**Which side chains suit this target? A nanobody worked through edit by edit**

The target is a DUF5590 domain-containing protein from the bacterium Priestia taiwanensis; DUF stands for "domain of unknown function". The binder is a nanobody, a single antibody domain that makes contact mainly through three loops, CDR1, CDR2 and CDR3. The structures, and every effect on binding described here, come from a structure prediction model; none was measured in a laboratory. Residues are numbered sequentially along each chain as shown.

Target: MYYYIMNSKIPNETEALNRAKQEANITEVYSTNYYHGTCAKERENCSGETNAYTVFIGADNEDAEVIVFIPEEGGEAVSVKKDEGITEEKALSLVTAHDDVAEMKSIRLGIDVHNRPIWEFTFVDTRGLLTYRQVIFKTGELSSRYALPK

Starting design: QVQLVESGGGLVQAGGSLRLSCAASERNVVPLLYGWFRQAPGKEREFVAAILWVGGTTDYADSVKGRFTISRDNNKNTISLQMNSLKPEDTAVYYCAASSRLTTDTREEAFQHWGQGTQVTVSS

Predicted structure:
Amino acid sequence: MYYYIMNSKIPNETEALNRAKQEANITEVYSTNYYHGTCAKERENCSGETNAYTVFIGADNEDAEVIVFIPEEGGEAVSVKKDEGITEEKALSLVTAHDDVAEMKSIRLGIDVHNRPIWEFTFVDTRGLLTYRQVIFKTGELSSRYALPK
Amino acid sequence: QVQLVESGGGLVQAGGSLRLSCAASERNVVPLLYGWFRQAPGKEREFVAAILWVGGTTDYADSVKGRFTISRDNNKNTISLQMNSLKPEDTAVYYCAASSRLTTDTREEAFQHWGQGTQVTVSS
């Protein structure tokens, strides 16, 4: 019994997919990713526990492309249509124009501490610092930024 | 990690056309610069074309300007090289290459990731 309780904090991909089908009407999955917020990694300027998410990109029952965020530790799933926000390309162009990017390490869809879908960029800046930058999915607003000391 | 796979190579008559494609990994990194290089037997690998992923700025070797076009397809995360008016001297193994650095440097050393190559043979 205790082992089931310990393991129930981290939904497996099958359980997350079932939630995505039931709660967001996803009918076809194009990709599956994992997201855990930068705040949990850094602990700085965090006022609470960040959640981990299984992130599905696919099509819903109306053939619209959707992004579904299924939380690891209980809570409501978040679903948005891909066309309700800015594209990865637009978000990338905003970051490269605004931040001093030297080398891009990753681009991920995620959820911020305010439960908003985001694009999260990890890059090395022109000073050599590993940097995390968030961009609000729906608006393109550049938000949280954190650079790790070398 | 970025994984690059070329396709579209083959045998073609002089004056003909081929379209090469390069598929990039969708999971961890979107490279900021893509390029095509080629290597003929017994020669050094040479630059052919490059495209910045953001903004789409292109650059070409003088030997291919006006005949080759590099382009991207955002929906498929692919880079293509349209090769028109092919000549026997275009015969080579063609390599897709990518860099995660924000740079316009088209020297071979600027590219961190390389495909395995696809053979293009142009017969007279």
């Amino acid at each position: 019994m205790y082992y089931y309780i310990m393991n129930s904090k981290i939904p497996n991909e099958t359980e997350a997919l079932n939630r995505a089908k039931q709660e967001a009407n996803i009918t076809e999955v194009y990709s599956t990713n994992y997201y855990h917020g930068t705040c949990a990694k850094e602990r700085e300027n965090c006022s609470g526990e960040t959640n981990a998410y299984t992130v599905f990109i696919g099509a819903d029952n109306e053939d619209a492309e959707v992004i579904v965020f299924i939380p690891e530790e209980g809570g409501e799933a978040v679903s948005v249509k891909k066309d309700e926000g800015i594209t990865e390309e637009k978000a990338l162009s905003l970051v490269t124009a605004h931040d001093d990017v030297a080398e891009m390490k990753s681009i991920r869809l995620g959820i911020d501490v305010h439960n908003r879908p985001i694009w999260e960029f990890t890059f090395v800046d022109t000073r050599g610092l590993l940097t995390y930058r968030q961009v609000i999915f729906k608006t393109g607003e550049l938000s949280s930024r954190y650079a790790l000391p070398k | 990690q970025v994984q690059l796979v070329e396709s579209g190579g083959g045998l073609v008559q002089a004056g003909g056309s081929l379209r090469l494609s390069c598929a990039a990994s969708e999971r961890n990194v979107v490279p900021l610069l893509y390029g095509w290089f080629r290597q003929a037997p017994g020669k050094e690998r040479e630059f052919v074309a490059a495209i910045l992923w953001v903004g789409g700025t292109t650059d070409y070797a003088d030997s291919v300007k006006g005949r080759f076009t590099i382009s991207r397809d955002n929906n498929k995360n692919t880079i293509s090289l349209q090769m028109n008016s092919l000549k026997p001297e275009d015969t080579a193994v063609y390599y897709c290459a990518a860099s995660s650095r924000l740079t316009t440097d088209t020297r071979e050393e600027a590219f961190q990731h390389w495909g395995q190559g696809t053979q293009v043979t142009v017969s007279s």

The starting design sits against a target helix carrying E88, E89, L92, S93 and T96, and a neighboring strand running from A102 to I107. In the binder's CDR1, V29 lies against target K105, V30 against I107, and L32 against L92 and M104. In CDR2, V54 covers L92 and S93, while R72 in the framework forms a salt bridge with E89. In CDR3, the backbones of S100 and L102 hydrogen-bond with the backbones of target M104 and A102, R101 rests on E103, and Q112 hydrogen-bonds to E103. This is the first best design so far, and each trial edits whichever design holds that place.

1. True or false: L33R would boost the binder's affinity for the target. False; predicted affinity goes down, and the edit is dropped. Binder residue L33, in CDR1, has no steady contact with the target, and neither does the arginine. Elsewhere, binder R101 gains a salt bridge with target E103, but Q112 loses its hydrogen bond to the same residue. Perhaps a charged side chain is simply a poor substitute for a greasy one here; the contacts alone don't settle it.

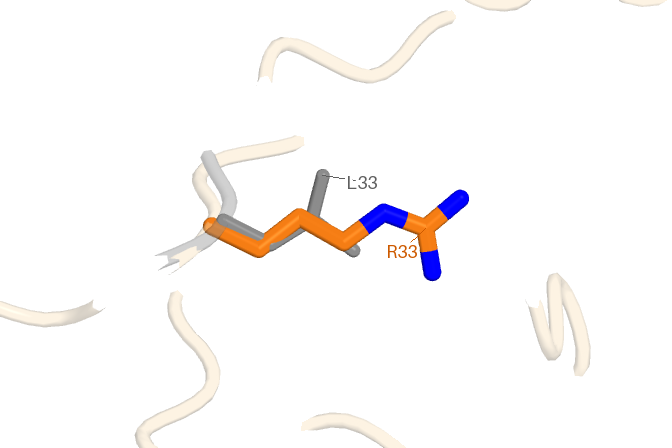
L33R in close-up, with the old side chain in gray and the new one in orange; target residues would be blue, but none is close enough to be drawn. The close-ups each come from a single predicted structure, whose polar contacts are dashed; the description keeps to bonds found in a majority of the models.

2. For the V29Y variant, indicate the direction of any change in binding to the target. Sharply downward: predicted binding deteriorates, and V29 stays. In CDR1, V29 is a small side chain resting against target K105. With tyrosine there, the model can no longer place the binder with confidence, so no new contact can be trusted. A likely reason is size, since tyrosine is much larger than valine.

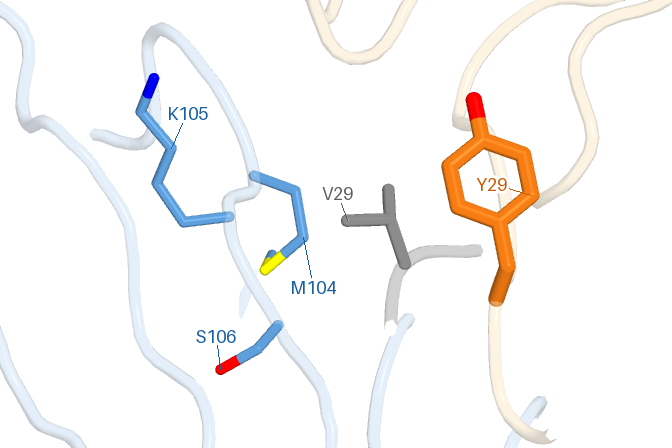
V29Y laid onto the earlier design's pose, with target residues M104, K105 and S106.

3. Does V30L weaken the interaction between the binder and the target? Yes, the modelled interaction weakens greatly, and the edit is not carried forward. V30, also in CDR1, sits against target I107, one greasy side chain on another. Leucine is greasy too, yet the predicted placement becomes unreliable. The chemistry barely changes, so the slightly larger size may be what matters, though the contacts can't confirm it.

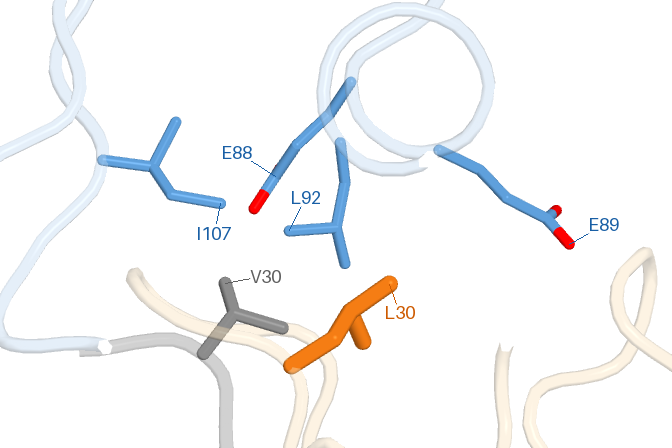
V30L in close-up, with target residues E88, E89, L92 and I107.

4. Does R27S/L102V strengthen the binding of the binder to the target? No, predicted binding gets much weaker, and the best design so far is unchanged. R27, in CDR1, has no steady contact with the target. L102, in CDR3, hydrogen-bonds backbone to backbone with target A102. Neither new residue has a dependable position in the model. Since the edits came together, the loss can't be pinned on either one.

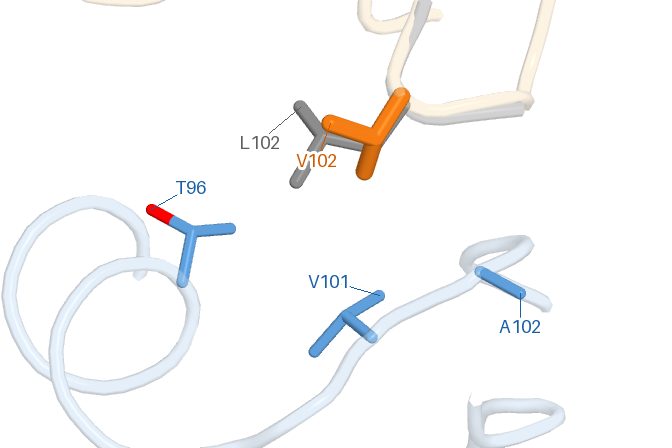
The L102V edit in close-up, with target residues T96, V101 and A102.

5. In which direction does S100R/R101Y push binding? Downward, and by a large predicted margin, so both CDR3 residues revert. Before the edits, the backbone of S100 pairs with that of target M104, and R101 lies against target E103. Afterwards, the model finds no trustworthy arrangement. One plausible factor is that R101Y removes a positive charge beside the negative E103, but the pair doesn't show how much each edit contributes.

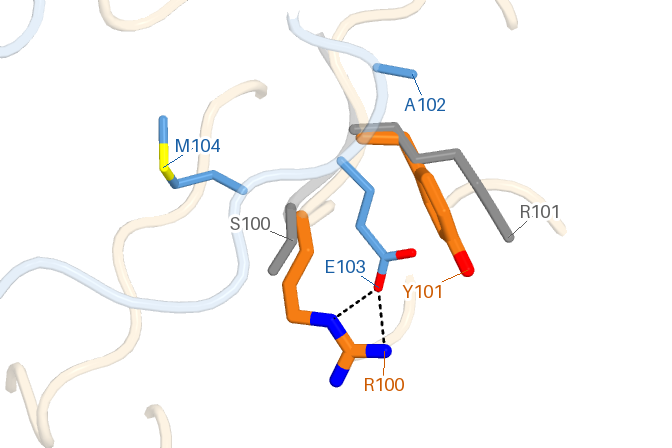
S100R and R101Y in close-up, with target residues A102, E103 and M104.

6. True or false: V29Y/L102F would boost the binder's affinity for the target. False; predicted affinity falls steeply, and neither edit is kept. V29 had rested against target K105, and L102 had paired through its backbone with target A102; with both replaced, the pose is no longer reliable. V29Y was already heavily unfavorable by itself in trial 2, so this result says little about phenylalanine at position 102.

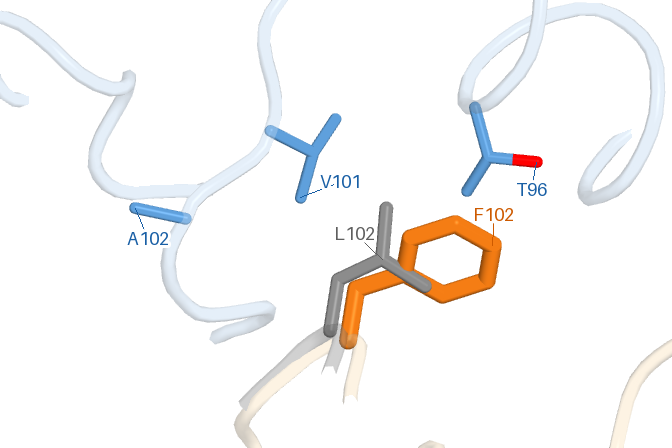
The L102F edit in close-up, with target residues T96, V101 and A102.

7. For the R27T/R101N variant, indicate the direction of any change in binding to the target. Downward again: the model expects binding to deteriorate severely, and the design stays as it was. R27 had no steady contact to lose, whereas R101 had been lying against target E103. Neither replacement can be placed with confidence. Asparagine is neutral, so the loss of positive charge near E103 may contribute, but the two edits remain entangled.

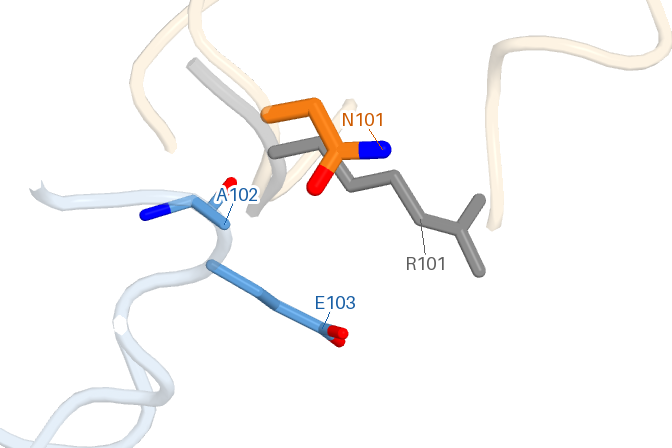
The R101N edit laid onto the earlier design's pose, with target residues A102 and E103.

8. Does N28I/L102P weaken the interaction between the binder and the target? Yes, the computed interaction is far weaker, and both edits are discarded. In CDR1, N28 makes only light contact with target K105, S106 and I107, while L102 in CDR3 holds its backbone hydrogen bond with A102. After the edits, the pose is uncertain. Proline is rigid and has less backbone hydrogen-bonding capacity, which could upset that pairing, though N28I may share the blame.

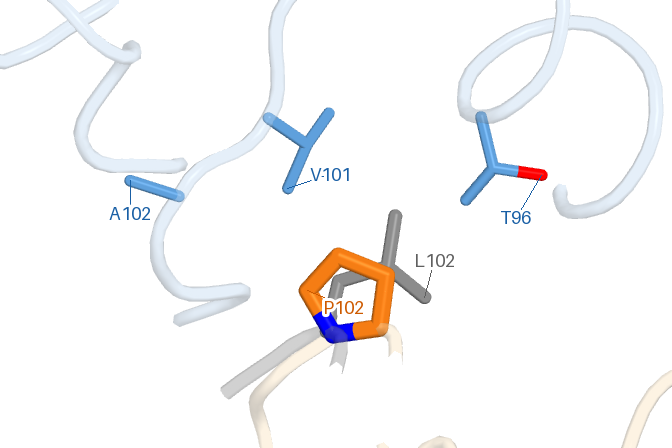
The L102P edit in close-up, with target residues T96, V101 and A102.

9. Does R101S strengthen the binding of the binder to the target? No, predicted binding gets much weaker, and R101 is retained. This time the position is tested alone. Arginine, long and positively charged, had been lying against target E103; with serine, short and neutral, the model loses its confident placement of the binder. The likely inference is that E103 favors a positive partner with some reach.

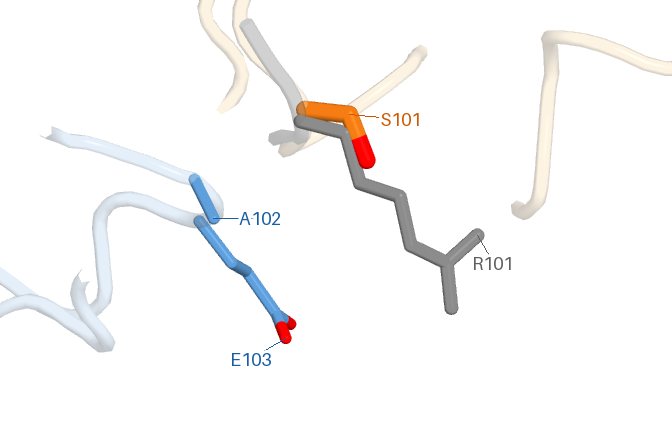
R101S in close-up, with target residues A102 and E103.

10. In which direction does V29N push binding? Upward, according to the prediction, and the edited binder becomes the best design so far. The contacts don't explain why: valine had rested firmly against target K105, while asparagine only grazes it. What can be said is that asparagine is close to valine in size but polar, so this spot in CDR1 seems to tolerate a polar side chain of modest bulk.

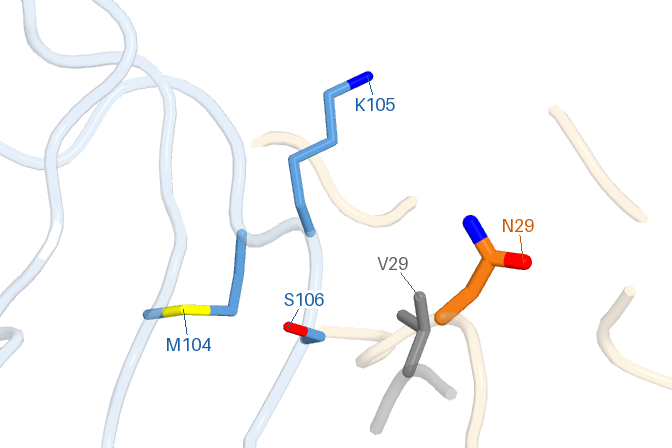
V29N in close-up, with target residues M104, K105 and S106.

11. True or false: L32N/S100I would boost the binder's affinity for the target. False; predicted affinity drops heavily, and the design with N29 stands. L32 had been covering target L92 and M104, and S100 had been pairing through its backbone with M104. Both new residues lack a dependable pose. Polar asparagine is probably a poor match for two greasy target residues, but the isoleucine at position 100 could also be responsible.

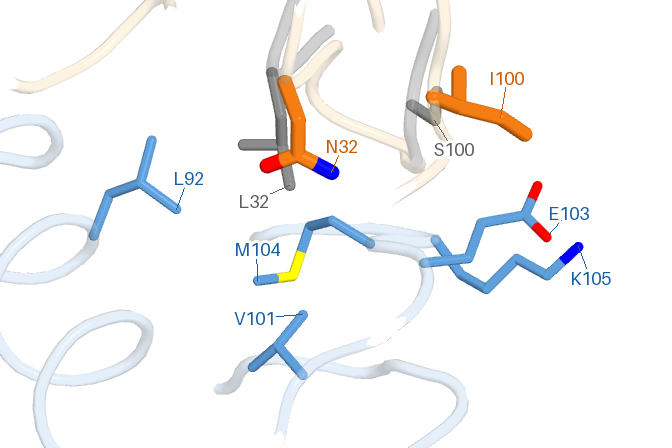
L32N and S100I laid onto the earlier design's pose, with target residues L92, V101, E103, M104 and K105.

12. For the L33R variant, now built on the design with N29, indicate the direction of any change in binding to the target. Downward: predicted binding deteriorates strongly, a larger drop than the same edit gave in trial 1, and L33 stays. Again neither leucine nor arginine steadily touches the target, and again binder Q112 loses its hydrogen bond to target E103. This time no salt bridge from R101 appears. The harm seems indirect, and its cause isn't visible in the contacts.

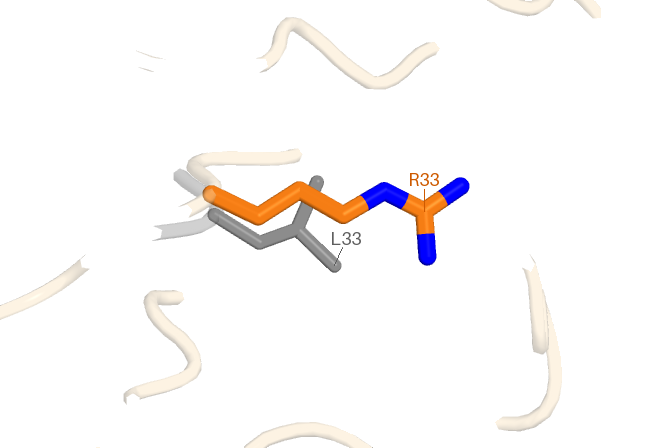
L33R in close-up, with no target residue close enough to be drawn.

13. Does W53R weaken the interaction between the binder and the target? No, the predicted interaction tightens, and the edit is carried forward. In CDR2, W53 had only brushed target L92. Arginine lies against L92 and also forms salt bridges with target E88 and E89, while binder L102 now contacts T96. The likely reason is charge: a positive side chain meets two negative ones on the helix.

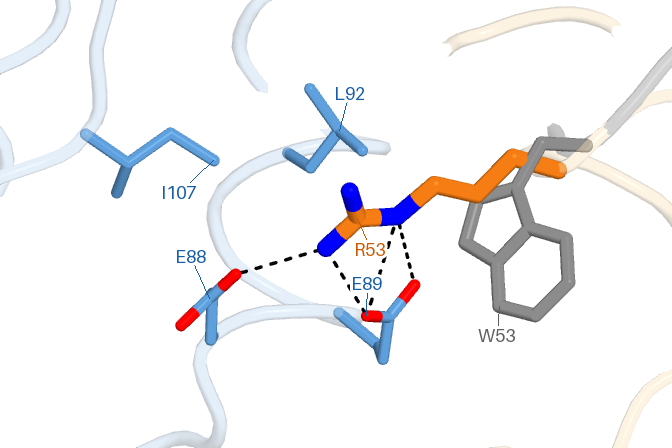
W53R in close-up, with target residues E88, E89, L92 and I107.

14. Does P31L/L102R strengthen the binding of the binder to the target? Yes, it strengthens predicted binding, and both edits join the best design so far. Residue 31, in CDR1, has no steady target contact before or after. At 102, arginine keeps the backbone pairing with target A102 and the packing against T96 and V101, and its side chain adds a hydrogen bond to the backbone of T96. S100 also gains a hydrogen bond to E103, while V30 shifts from I107 to K105. Those new contacts make R102 a plausible contributor, but the gain belongs to the pair.

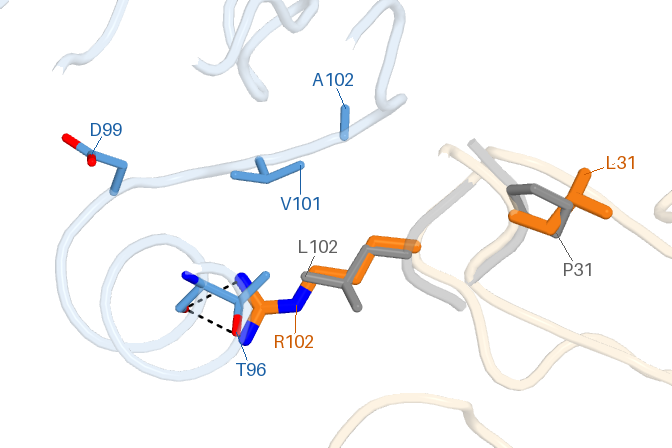
L102R and P31L in close-up, with target residues T96, D99, V101 and A102.

15. In which direction does R53P/R102G push binding? Downward, with a large predicted loss, so both arginines remain. R53 had its salt bridges with target E88 and E89, and R102 its hydrogen bond to the backbone of T96. Neither proline nor glycine has a side chain that can replace such contacts, which probably explains at least part of why the model loses a confident pose. The share due to each edit is unknown.

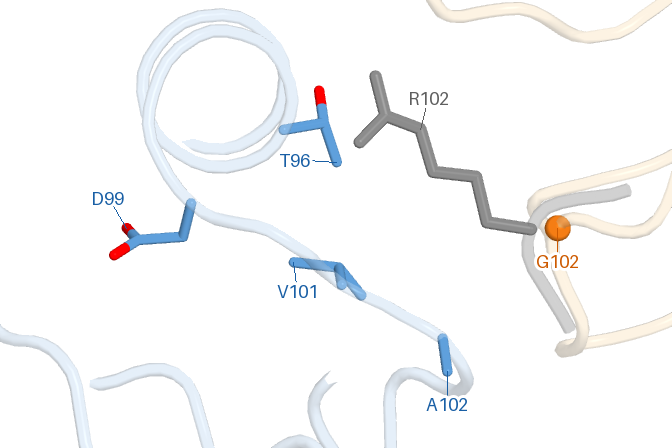
The R102G edit in close-up, with target residues T96, D99, V101 and A102.

16. True or false: V54F/R102E would boost the binder's affinity for the target. False; predicted affinity goes down by a wide margin, and the edits are dropped. In CDR2, phenylalanine reaches more of the target than valine did, adding E89 and T96 to L92 and S93. At 102, though, glutamate keeps only the backbone pairing with A102, and R53 loses its salt bridge with E88. A negative side chain probably suits this acidic neighborhood badly, although V54F isn't cleared of blame.

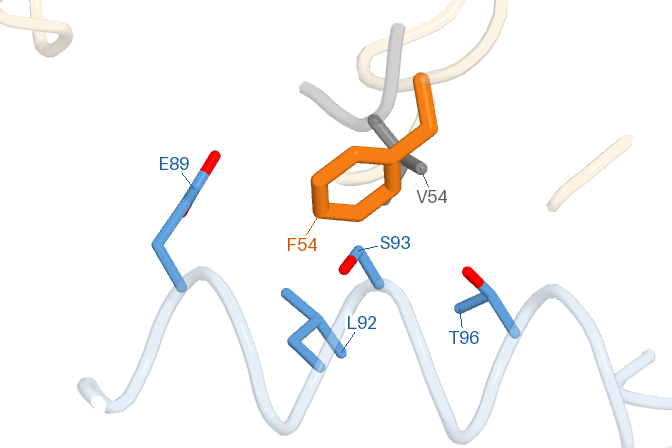
The V54F edit in close-up, with target residues E89, L92, S93 and T96.

17. For the N29V variant, indicate the direction of any change in binding to the target. Downward: predicted binding deteriorates, and N29 is kept. In the current design, the side chain of N29 hydrogen-bonds to the backbone of target I107; valine merely grazes K105. Binder V30 regains I107, and R102 gains a hydrogen bond to the backbone of D99 but no longer packs against A102. Valine can't make a side-chain hydrogen bond, which is the likeliest reason for the loss.

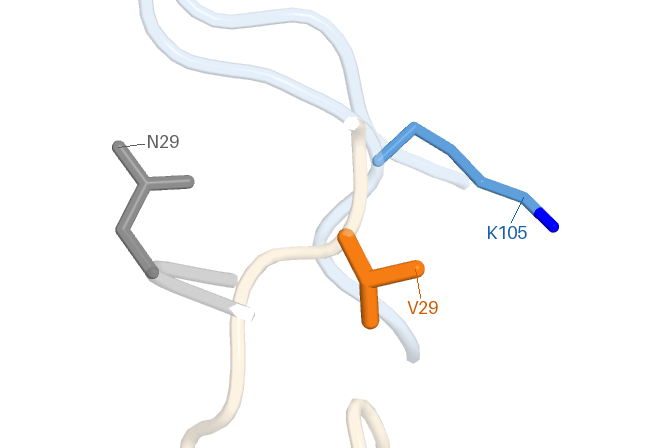
N29V, with the old binder laid onto the new pose and target residue K105 drawn.

The best design overall is therefore the one reached in trial 14, carrying V29N, P31L, W53R and L102R. Its predicted binding is far better than that of the starting design, and its modelled pose is confident.

Final design: QVQLVESGGGLVQAGGSLRLSCAASERNNVLLLYGWFRQAPGKEREFVAAILRVGGTTDYADSVKGRFTISRDNNKNTISLQMNSLKPEDTAVYYCAASSRRTTDTREEAFQHWGQGTQVTVSS

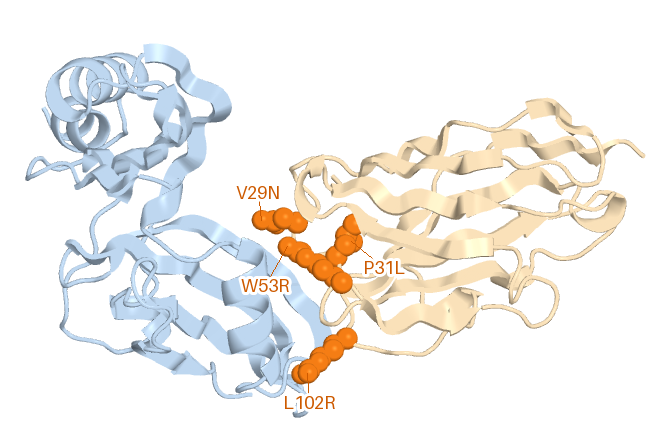
The whole final complex, with the target in pale blue, the binder in pale orange, and the side chains that differ from the start as orange spheres.

What does this target want from a binder? Above all, the predictions favor positive charge facing its acidic residues. Arginine at 53 improves predicted binding when tested alone, and it meets E88 and E89, with framework R72 also bridging to E89. Arginine at 101, beside E103, is costly to replace even with a single edit to serine. Arginine at 102 looks favorable next to T96 and V101, but it arrived with P31L, and its replacements by glycine and glutamate were also paired with other edits.

In CDR1, the predictions favor a modest polar side chain at 29: asparagine outranks valine in two separate designs, and tyrosine fares badly. Valine is favored over leucine at 30. Leucine at 32 suits the greasy patch of L92 and M104, though its only replacement was tested alongside another edit. Leucine at 33 is worth keeping despite having no target contact, since arginine there loses twice.

The backbone pairing of residues 100 and 102 with the target strand runs through the final design, and edits at 100 fared badly, though never alone. Valine at 54 covers L92 and S93; whether something larger could work there remains open. The predictions advise against bulk at 29, lost positive charge at 101, and negative charge at 102, the last with the caution that a paired edit deserves.